Client: My target is 4a-hydroxytetrahydrobiopterin dehydratase from Betaproteobacteria, with this sequence: MAYNVKEIEEKLSLRCNTWSYIFPSIEKKFLTSNFDASIRMANEIAKIANHLDHHPELIFRHNALIIKTHTHSASGITDKDFDLAEKIDQLLST

The starting design is an antibody Fv: VH: QVQLVQSGAEVKKPGASVKVSCKAFGYTFTKYKIHWVRQAPGQGLEWVGWIRPVYGETNYAQKFQGRVTMTRDTSISTAYMELSRLRSDDTAVYYCARFGDGTLGLGIWGQGTMVTVSS VL: DIQMTQSPSSVSASVGDRVTIACRASESKNLLINWYQQRPGKAPQLLIYATDKLVSGVPSRFSGSGSGTDFTLTINSLQPEDFATYYCQQDKHKSSTFGGGTKLEIK

Computed backbone of the complex, before any changes:
């Protein structure tokens, strides 16, 4: 089931502390060196998303990729969103 | 440097329990799951389960449900695996492991703990 | 649990040969496969993760591929240090399983 605001903030601090809750999603901005790098990063995220059967919104900006996720069927944030964010961090964050 | 150091070899009788420890060094213990994998002599790798140290969530292979308990003590960066009602086919080397940095696979392994179950 | 069937169980090959090891999953579920090398008396070492990603420091003669239920590890130009047992692993969702292993022996 979807988490309330207190639960979301707690889960972020414990599992995904570089992500932010910005209603209605949790999100993270990755800085990239150029647009090709953003595309390569998006392709890796797509592999993770397909693996978890949970797909984010990807927003390309000049030298950045923004990743947003929520669980549409629950109208909120669930463990599916945190699982996705955690694996993205594990693969791509330093 | 990142490493996992396990407790020493154990010899047990059938019906007993064993508790193996895995102490983490060189990283923030609560940030990575700890997996347990065993290997019977001359046999392949068998996944036992994992624990998420930050709040103690676990997931066990179906074969071990009801006999295995994974715990941790975050104050000393140590994970534990306890296997009960031991039988001779539980004789194996038990490894703890975590994901390697920047990977989605088990890149950091403990040295293994031999558990021998014999009458 | 998803079962992983690995073949062959053993293979004999010469230095310089190309060796291919197969791993088949019991279900097709957008799997990502990891590959491990284990030398006698040692803990396993991760070679490849996420089906085709080579771990830093692993020689480029190792490669992984596959999709659906069928996955392979390929060793190009086999070297003496590649003599070991190889395991595939699936890590779908919250559980995991290993293949039965393939022992690579020098002819």
């Amino acid at each position: 089931m979807a988490y309330n605001v207190k639960e979301i903030e707690e889960k972020l601090s414990l599992r995904c502390n570089t992500w932010s809750y910005i209603f209605p999603s949790i999100e993270k901005k990755f800085l990239t060196s150029n647009f090709d790098a953003s595309i390569r990063m998006a392709n890796e995220i797509a592999k993770i998303a397909n693996h978890l059967d949970h797909h984010p919104e990807l927003i390309f900006r000049h030298n950045a990729l923004i990743i947003k996720t929520h669980t549409h069927s629950a109208s909120g944030i669930t463990d599916k969103d945190f699982d996705l964010a955690e694996k993205i961090d594990q693969l791509l964050s330093t | 440097q990142v490493q996992l150091v396990q407790s020493g070899a154990e010899v047990k009788k059938p019906g007993a329990s064993v508790k193996v420890s895995c102490k983490a060094f060189g990283y923030t213990f609560t940030k990575y799951k700890i997996h347990w994998v065993r290997q019977a002599p001359g046999q392949g790798l068998e996944w036992v389960g994992w624990i998420r140290p930050v709040y103690g969530e676990t997931n066990y292979a179906q074969k071990f449900q009801g006999r295995v308990t994974m715990t941790r003590d975050t104050s000393i960066s140590t994970a534990y695996m306890e296997l009960s009602r031991l039988r001779s086919d539980d004789t194996a080397v038990y490894y703890c492991a975590r994901f390697g940095d920047g990977t989605l696979g088990l890149g950091i392994w403990g040295q293994g703990t031999m558990v021998t179950v014999s009458s | 649990d998803i079962q992983m069937t690995q073949s062959p169980s053993s293979v004999s090959a010469s230095v310089g040969d190309r060796v291919t090891i197969a791993c088949r999953a019991s279900e097709s579920k957008n799997l990502l496969i990891n590959w491990y090398q284990q030398r006698p008396g040692k803990a396993p070492q991760l070679l490849i993760y996420a089906t085709d990603k080579l771990v830093s420091g692993v020689p480029s003669r190792f490669s992984g591929s596959g999709s659906g239920t069928d996955f392979t590890l390929t060793i190009n130009s086999l070297q003496p240090e590649d003599f070991a047992t190889y395991y595939c692993q699936q890590d779908k969702h919250k559980s995991s399983t290993f293949g039965g292993g393939t022992k690579l022996e020098i002819k």

How does it sit?

Consultant: The structures and binding outcomes here are all computational estimates, with none measured. Numbering is sequential along each chain; binder residues carry VH or VL, and the rest are the target's.

The Fv lies against a largely helical surface. VH Val54 and VH Tyr55 cover Leu14 and Arg15, VH Arg52 pairs with Glu86, and VH Phe99 and VH Leu104 rest on Gln90 and Leu91. VL CDR1 and CDR3 gather around His51, while VL CDR2 forms salt bridges with Glu44 and Lys47.

Client: With that as the reference, what does VH Y55L + VL L32K do?

Consultant: Predicted affinity is lower. VH Tyr55 hydrogen-bonds to Lys11, which a leucine side chain cannot do, and VL Leu32 gives His51 a nonpolar partner that lysine would replace with a charged one. The variant has no reliable pose, and neither change can be blamed alone.

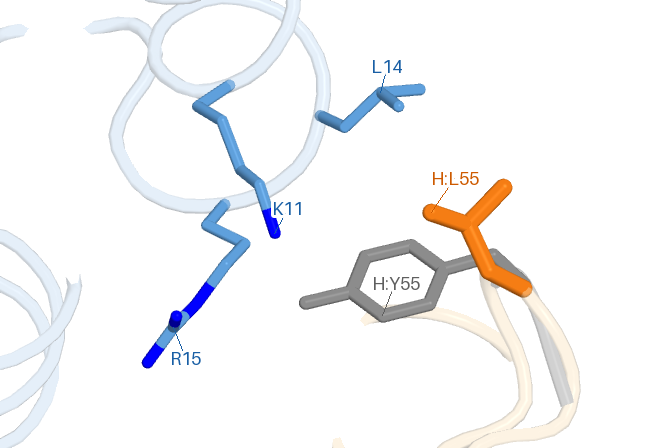
VH Y55L, laid onto the earlier pose, with the old side chain gray, the new one orange and target Lys11, Leu14 and Arg15 blue. Each close-up shows one of several predicted models, with close polar atoms joined by dashes; the text follows the consensus of the predictions, so the two can differ.

Client: What about VH L104H, in CDR3?

Consultant: That is predicted to be damaging. The leucine lies against Leu91, while the histidine's placement is uncertain. A polar ring probably suits this hydrophobic contact less well.

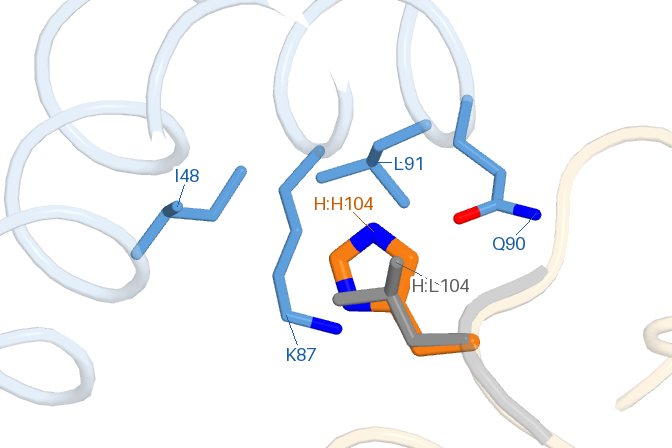
VH L104H, overlaid on the earlier pose, with target Ile48, Lys87, Gln90 and Leu91.

Client: And VH G100A, in the same loop?

Consultant: Predicted affinity is higher, so this becomes the reference. Glycine has no steady contact, whereas the alanine's backbone hydrogen-bonds to Gln90, as does that of VH Thr103. VL Lys92 loses its bond to the His51 backbone. Alanine is less flexible than glycine and may settle the loop into a shape that suits Gln90.

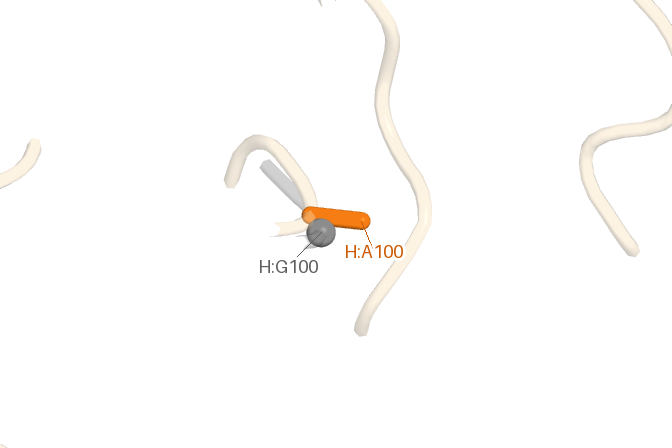
VH G100A, with no target residue near enough to draw.

Client: How does VH R52N fare?

Consultant: Predicted affinity is much lower. In the reference, this CDR2 arginine forms salt bridges with Asp83 and Glu86, despite sitting near the positive Arg15. The variant cannot be placed with confidence, but short, neutral asparagine presumably lacks the reach and charge for that acidic pair.

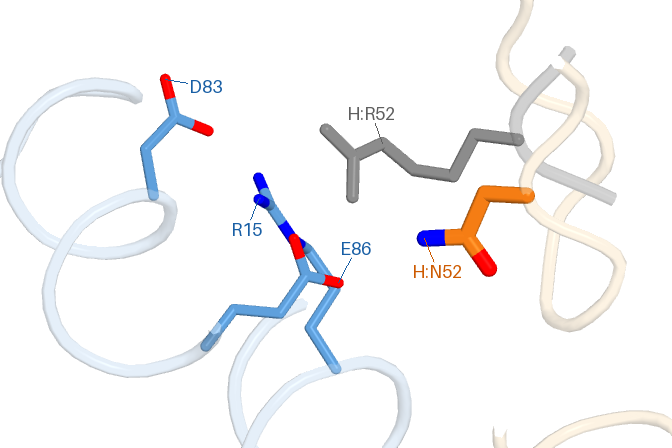
VH R52N with target Arg15, Asp83 and Glu86.

Client: What happens with VH K31R, in CDR1?

Consultant: The change is predicted to be damaging. The lysine only grazes Glu86, and arginine keeps its charge. With no dependable pose for the variant, the contacts leave this unexplained.

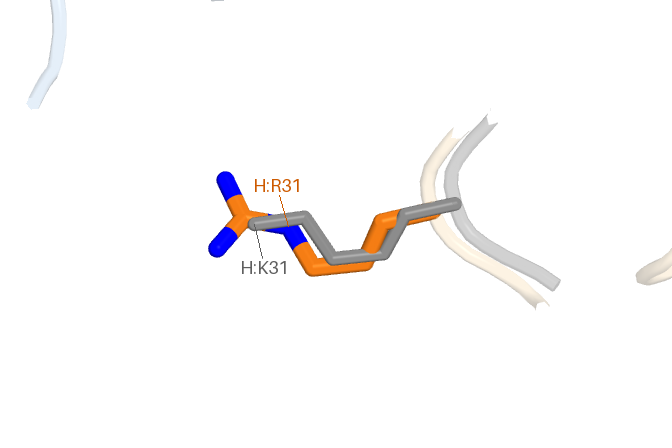
VH K31R, with no target residue within drawing range.

Client: And VH V54I, in CDR2?

Consultant: Predicted affinity is lower. Both side chains rest on Leu14. Elsewhere, VL His93 loses its hydrogen bond and packing with Asp83, while VL Lys92 regains its bond to His51. The extra bulk may shift how the Fv sits.

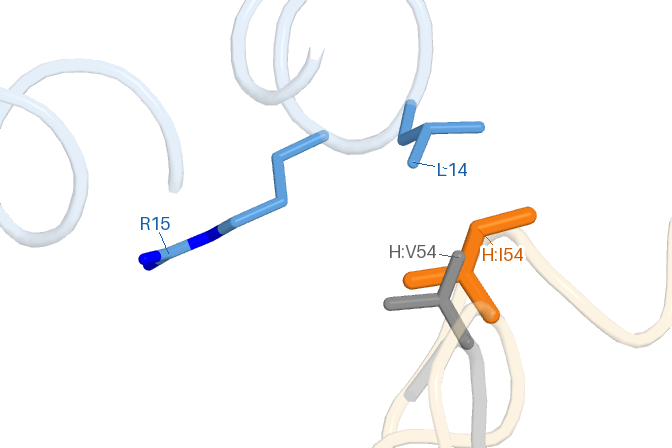
VH V54I beside target Leu14 and Arg15.

Client: What does VH Y55D do next door?

Consultant: It is predicted to be advantageous and is carried forward. Tyrosine packs against and hydrogen-bonds to Lys11 and Arg15, while aspartate merely brushes Arg15. VH Arg52 loses its bridge to Glu86, and VL Lys92 recovers its bond to the His51 backbone. A negative charge near two basic residues plausibly outweighs the lost direct contact.

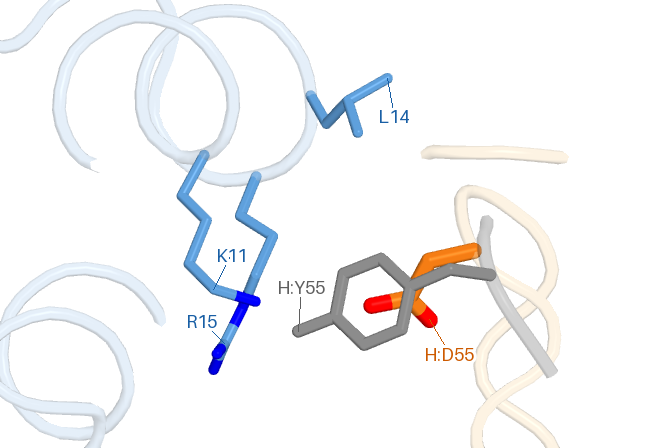
VH Y55D with target Lys11, Leu14 and Arg15.

Client: How about VH G102R + VL Y49K?

Consultant: Predicted affinity is far lower. In VH CDR3, glycine skims Gln90 and Leu91, and arginine only extends that faint contact through Thr94. In the VL framework, tyrosine lightly touches Leu91, but lysine finds no steady partner. VL Asn30 loses its backbone bond to His51, although VH Arg52 regains Glu86. Neither new charge forms a salt bridge, and either could be responsible.

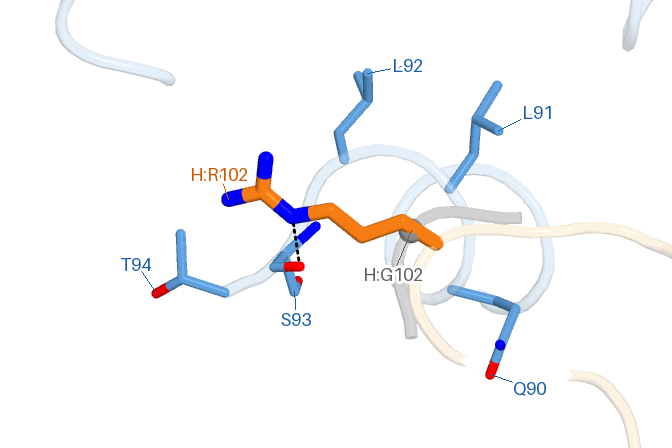
VH G102R along target residues Gln90 to Thr94.

Client: And VH L104V?

Consultant: This step is predicted to be severely damaging. Leucine now packs against both Gln90 and Leu91, and the valine variant has no trustworthy pose. Taken with the histidine result, this suggests that the site needs leucine's length and shape as well as its nonpolar character.

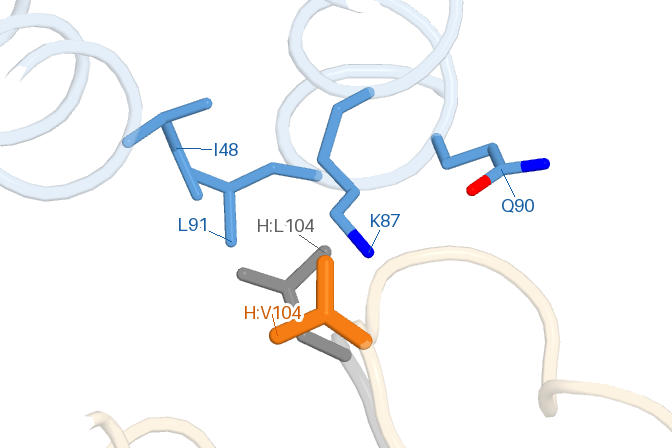
VH L104V with target Ile48, Lys87, Gln90 and Leu91.

Client: What comes of VL L32I + VL H93A?

Consultant: Predicted affinity is much lower. Isoleucine still meets His51 as leucine does, but alanine gives up the histidine's packing against Leu52, and VL Lys92 loses its bond to the His51 backbone. The missing ring may matter, though the altered branching could too.

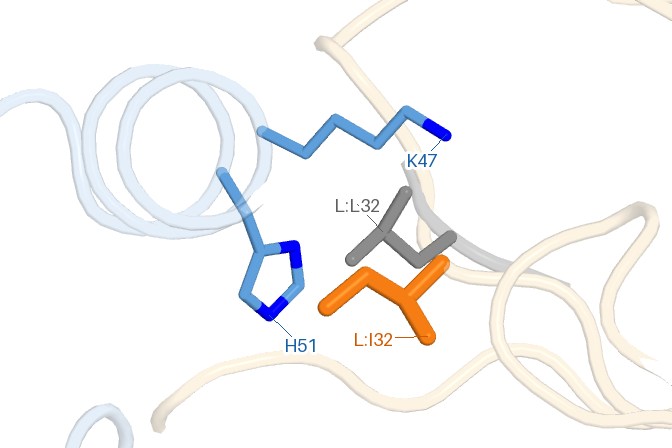
VL L32I beside target Lys47 and His51.

Client: And VL L31S + VL Q90T, in CDR1 and CDR3?

Consultant: Predicted affinity is higher, making this the new reference. Serine, like the leucine it replaces, hardly reaches His51; threonine just reaches it, where glutamine has no steady contact. Elsewhere, VH Leu104 gains packing against Ile48, and VL Leu32 gains packing against Lys47 and a backbone bond to His51, while VL Asn30 loses its own. The benefit seems indirect and cannot be assigned to either change alone.

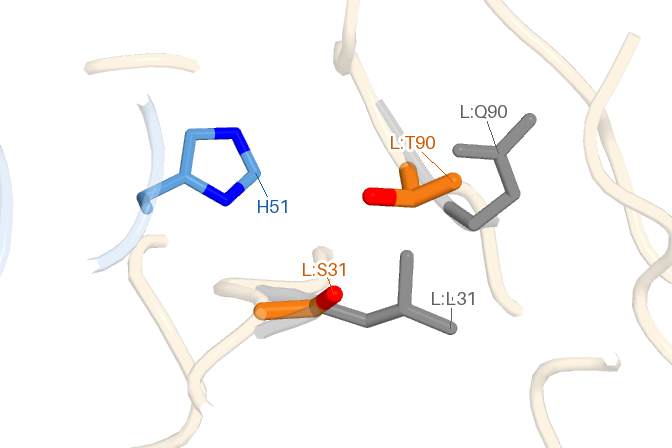
VL L31S + VL Q90T with target His51.

Client: What does VL D91H do, in CDR3?

Consultant: It is predicted to be strongly damaging. Histidine keeps the backbone bond to His51 but loses aspartate's salt bridge to Lys87. Gln90 also loses its packing with VH Tyr32 and its bonds to VH Ala100 and VH Thr103, and VH Arg52 comes near the positive Lys11. The bridge may help position both chains.

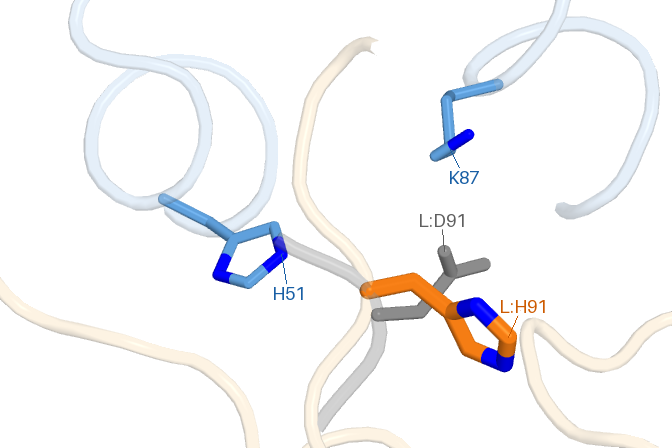
VL D91H with target His51 and Lys87.

Client: How does VL S31I compare?

Consultant: It is predicted to be tolerated, with no clear gain, so the reference keeps serine. Either residue only grazes His51, which may explain the latitude. VL Asp91 trades its backbone bond to His51 for a side-chain one, while VL Tyr49 and VL Lys92 lose packing against Leu91 and His51, respectively.

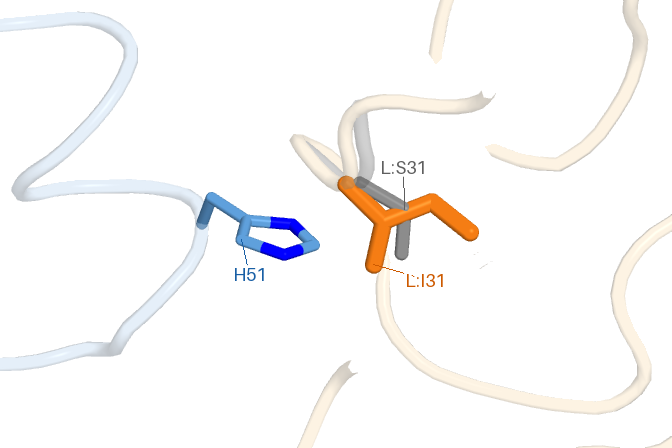
VL S31I near target His51.

Client: And VH Y32R, in CDR1?

Consultant: Predicted affinity is about the same, and tyrosine stays. Arginine preserves the packing against Gln90 and adds a hydrogen bond to it, while VH Gly102 gains a backbone bond there. The cost of ordering and desolvating a flexible, charged side chain may offset those additions.

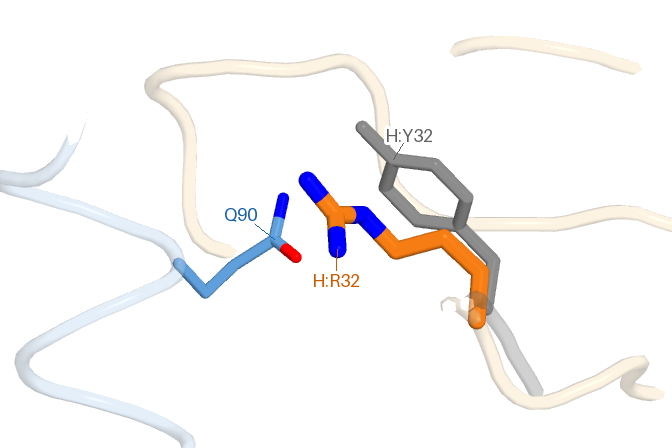
VH Y32R beside target Gln90.

Client: What about VH F99D + VH T103V?

Consultant: Predicted affinity is far lower. Aspartate retains phenylalanine's contact with Gln90, and valine retains threonine's backbone bond to it. However, VH Ala100 loses its bond to Gln90, and VL Tyr49 its packing against Leu91. The pair may distort VH CDR3, though their separate effects are unknown.

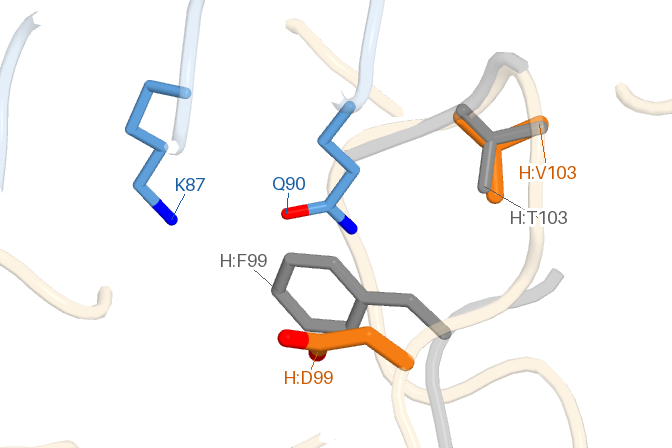
VH F99D + VH T103V with target Lys87 and Gln90.

Client: And VL D91S?

Consultant: That is predicted to be highly damaging. Aspartate links to both His51 and Lys87, whereas the serine variant's binding arrangement is unresolved. Since small serine and bulky histidine both fare poorly, the negative charge facing Lys87 is probably what matters.

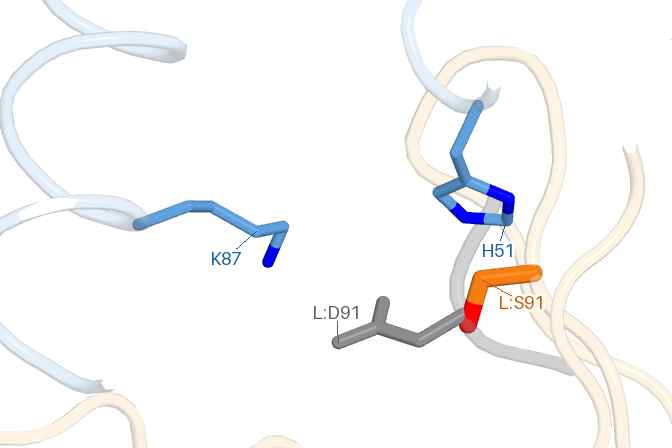
VL D91S with target His51 and Lys87.

Client: Which design is best overall?

Consultant: The one carrying VH Y55D + VH G100A + VL L31S + VL Q90T. Its predicted affinity is far higher than the starting design's, and its interface is confidently modelled. Its sequence is: VH: QVQLVQSGAEVKKPGASVKVSCKAFGYTFTKYKIHWVRQAPGQGLEWVGWIRPVDGETNYAQKFQGRVTMTRDTSISTAYMELSRLRSDDTAVYYCARFADGTLGLGIWGQGTMVTVSS VL: DIQMTQSPSSVSASVGDRVTIACRASESKNSLINWYQQRPGKAPQLLIYATDKLVSGVPSRFSGSGSGTDFTLTINSLQPEDFATYYCQTDKHKSSTFGGGTKLEIK

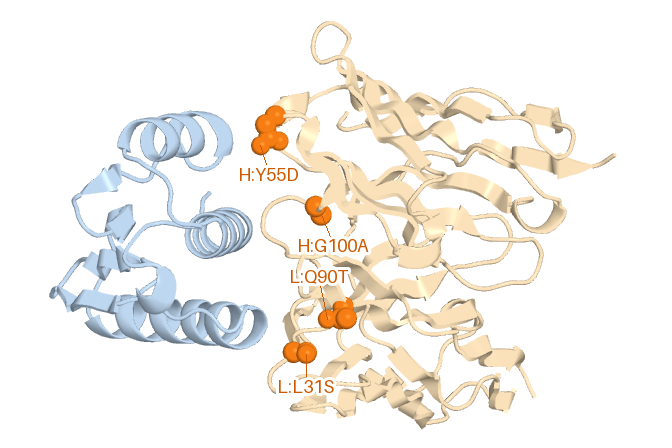
The whole final complex, with the target pale blue, the binder pale orange and side chains that differ from the start as orange spheres.

Client: So what does this target want from a binder?

Consultant: The predictions favor an interface built around Gln90, Leu91 and His51. In VH CDR3, they prefer VH Ala100, with loop backbone bonds to Gln90, and nonpolar VH Leu104 spanning Ile48, Gln90 and Leu91. Around His51, they favor VL Leu32, the pairing of VL Ser31 with VL Thr90, and acidic VL Asp91, which also bridges to Lys87. In VH CDR2, they prefer compact VH Val54 on Leu14, acidic VH Asp55 near Arg15, and long VH Arg52, although in the final model it packs against Arg15 without its earlier salt bridges. There is some latitude at VL position 31 and VH position 32.

The predictions argue against removing the charge of VL Asp91 or VH Arg52, making VH Leu104 shorter or polar, enlarging VH Val54, and swapping VH Lys31 for arginine. Less certainly, since the changes come in pairs, they disfavor adding positive charges near Leu91 and giving up the rings of VH Phe99 or VL His93.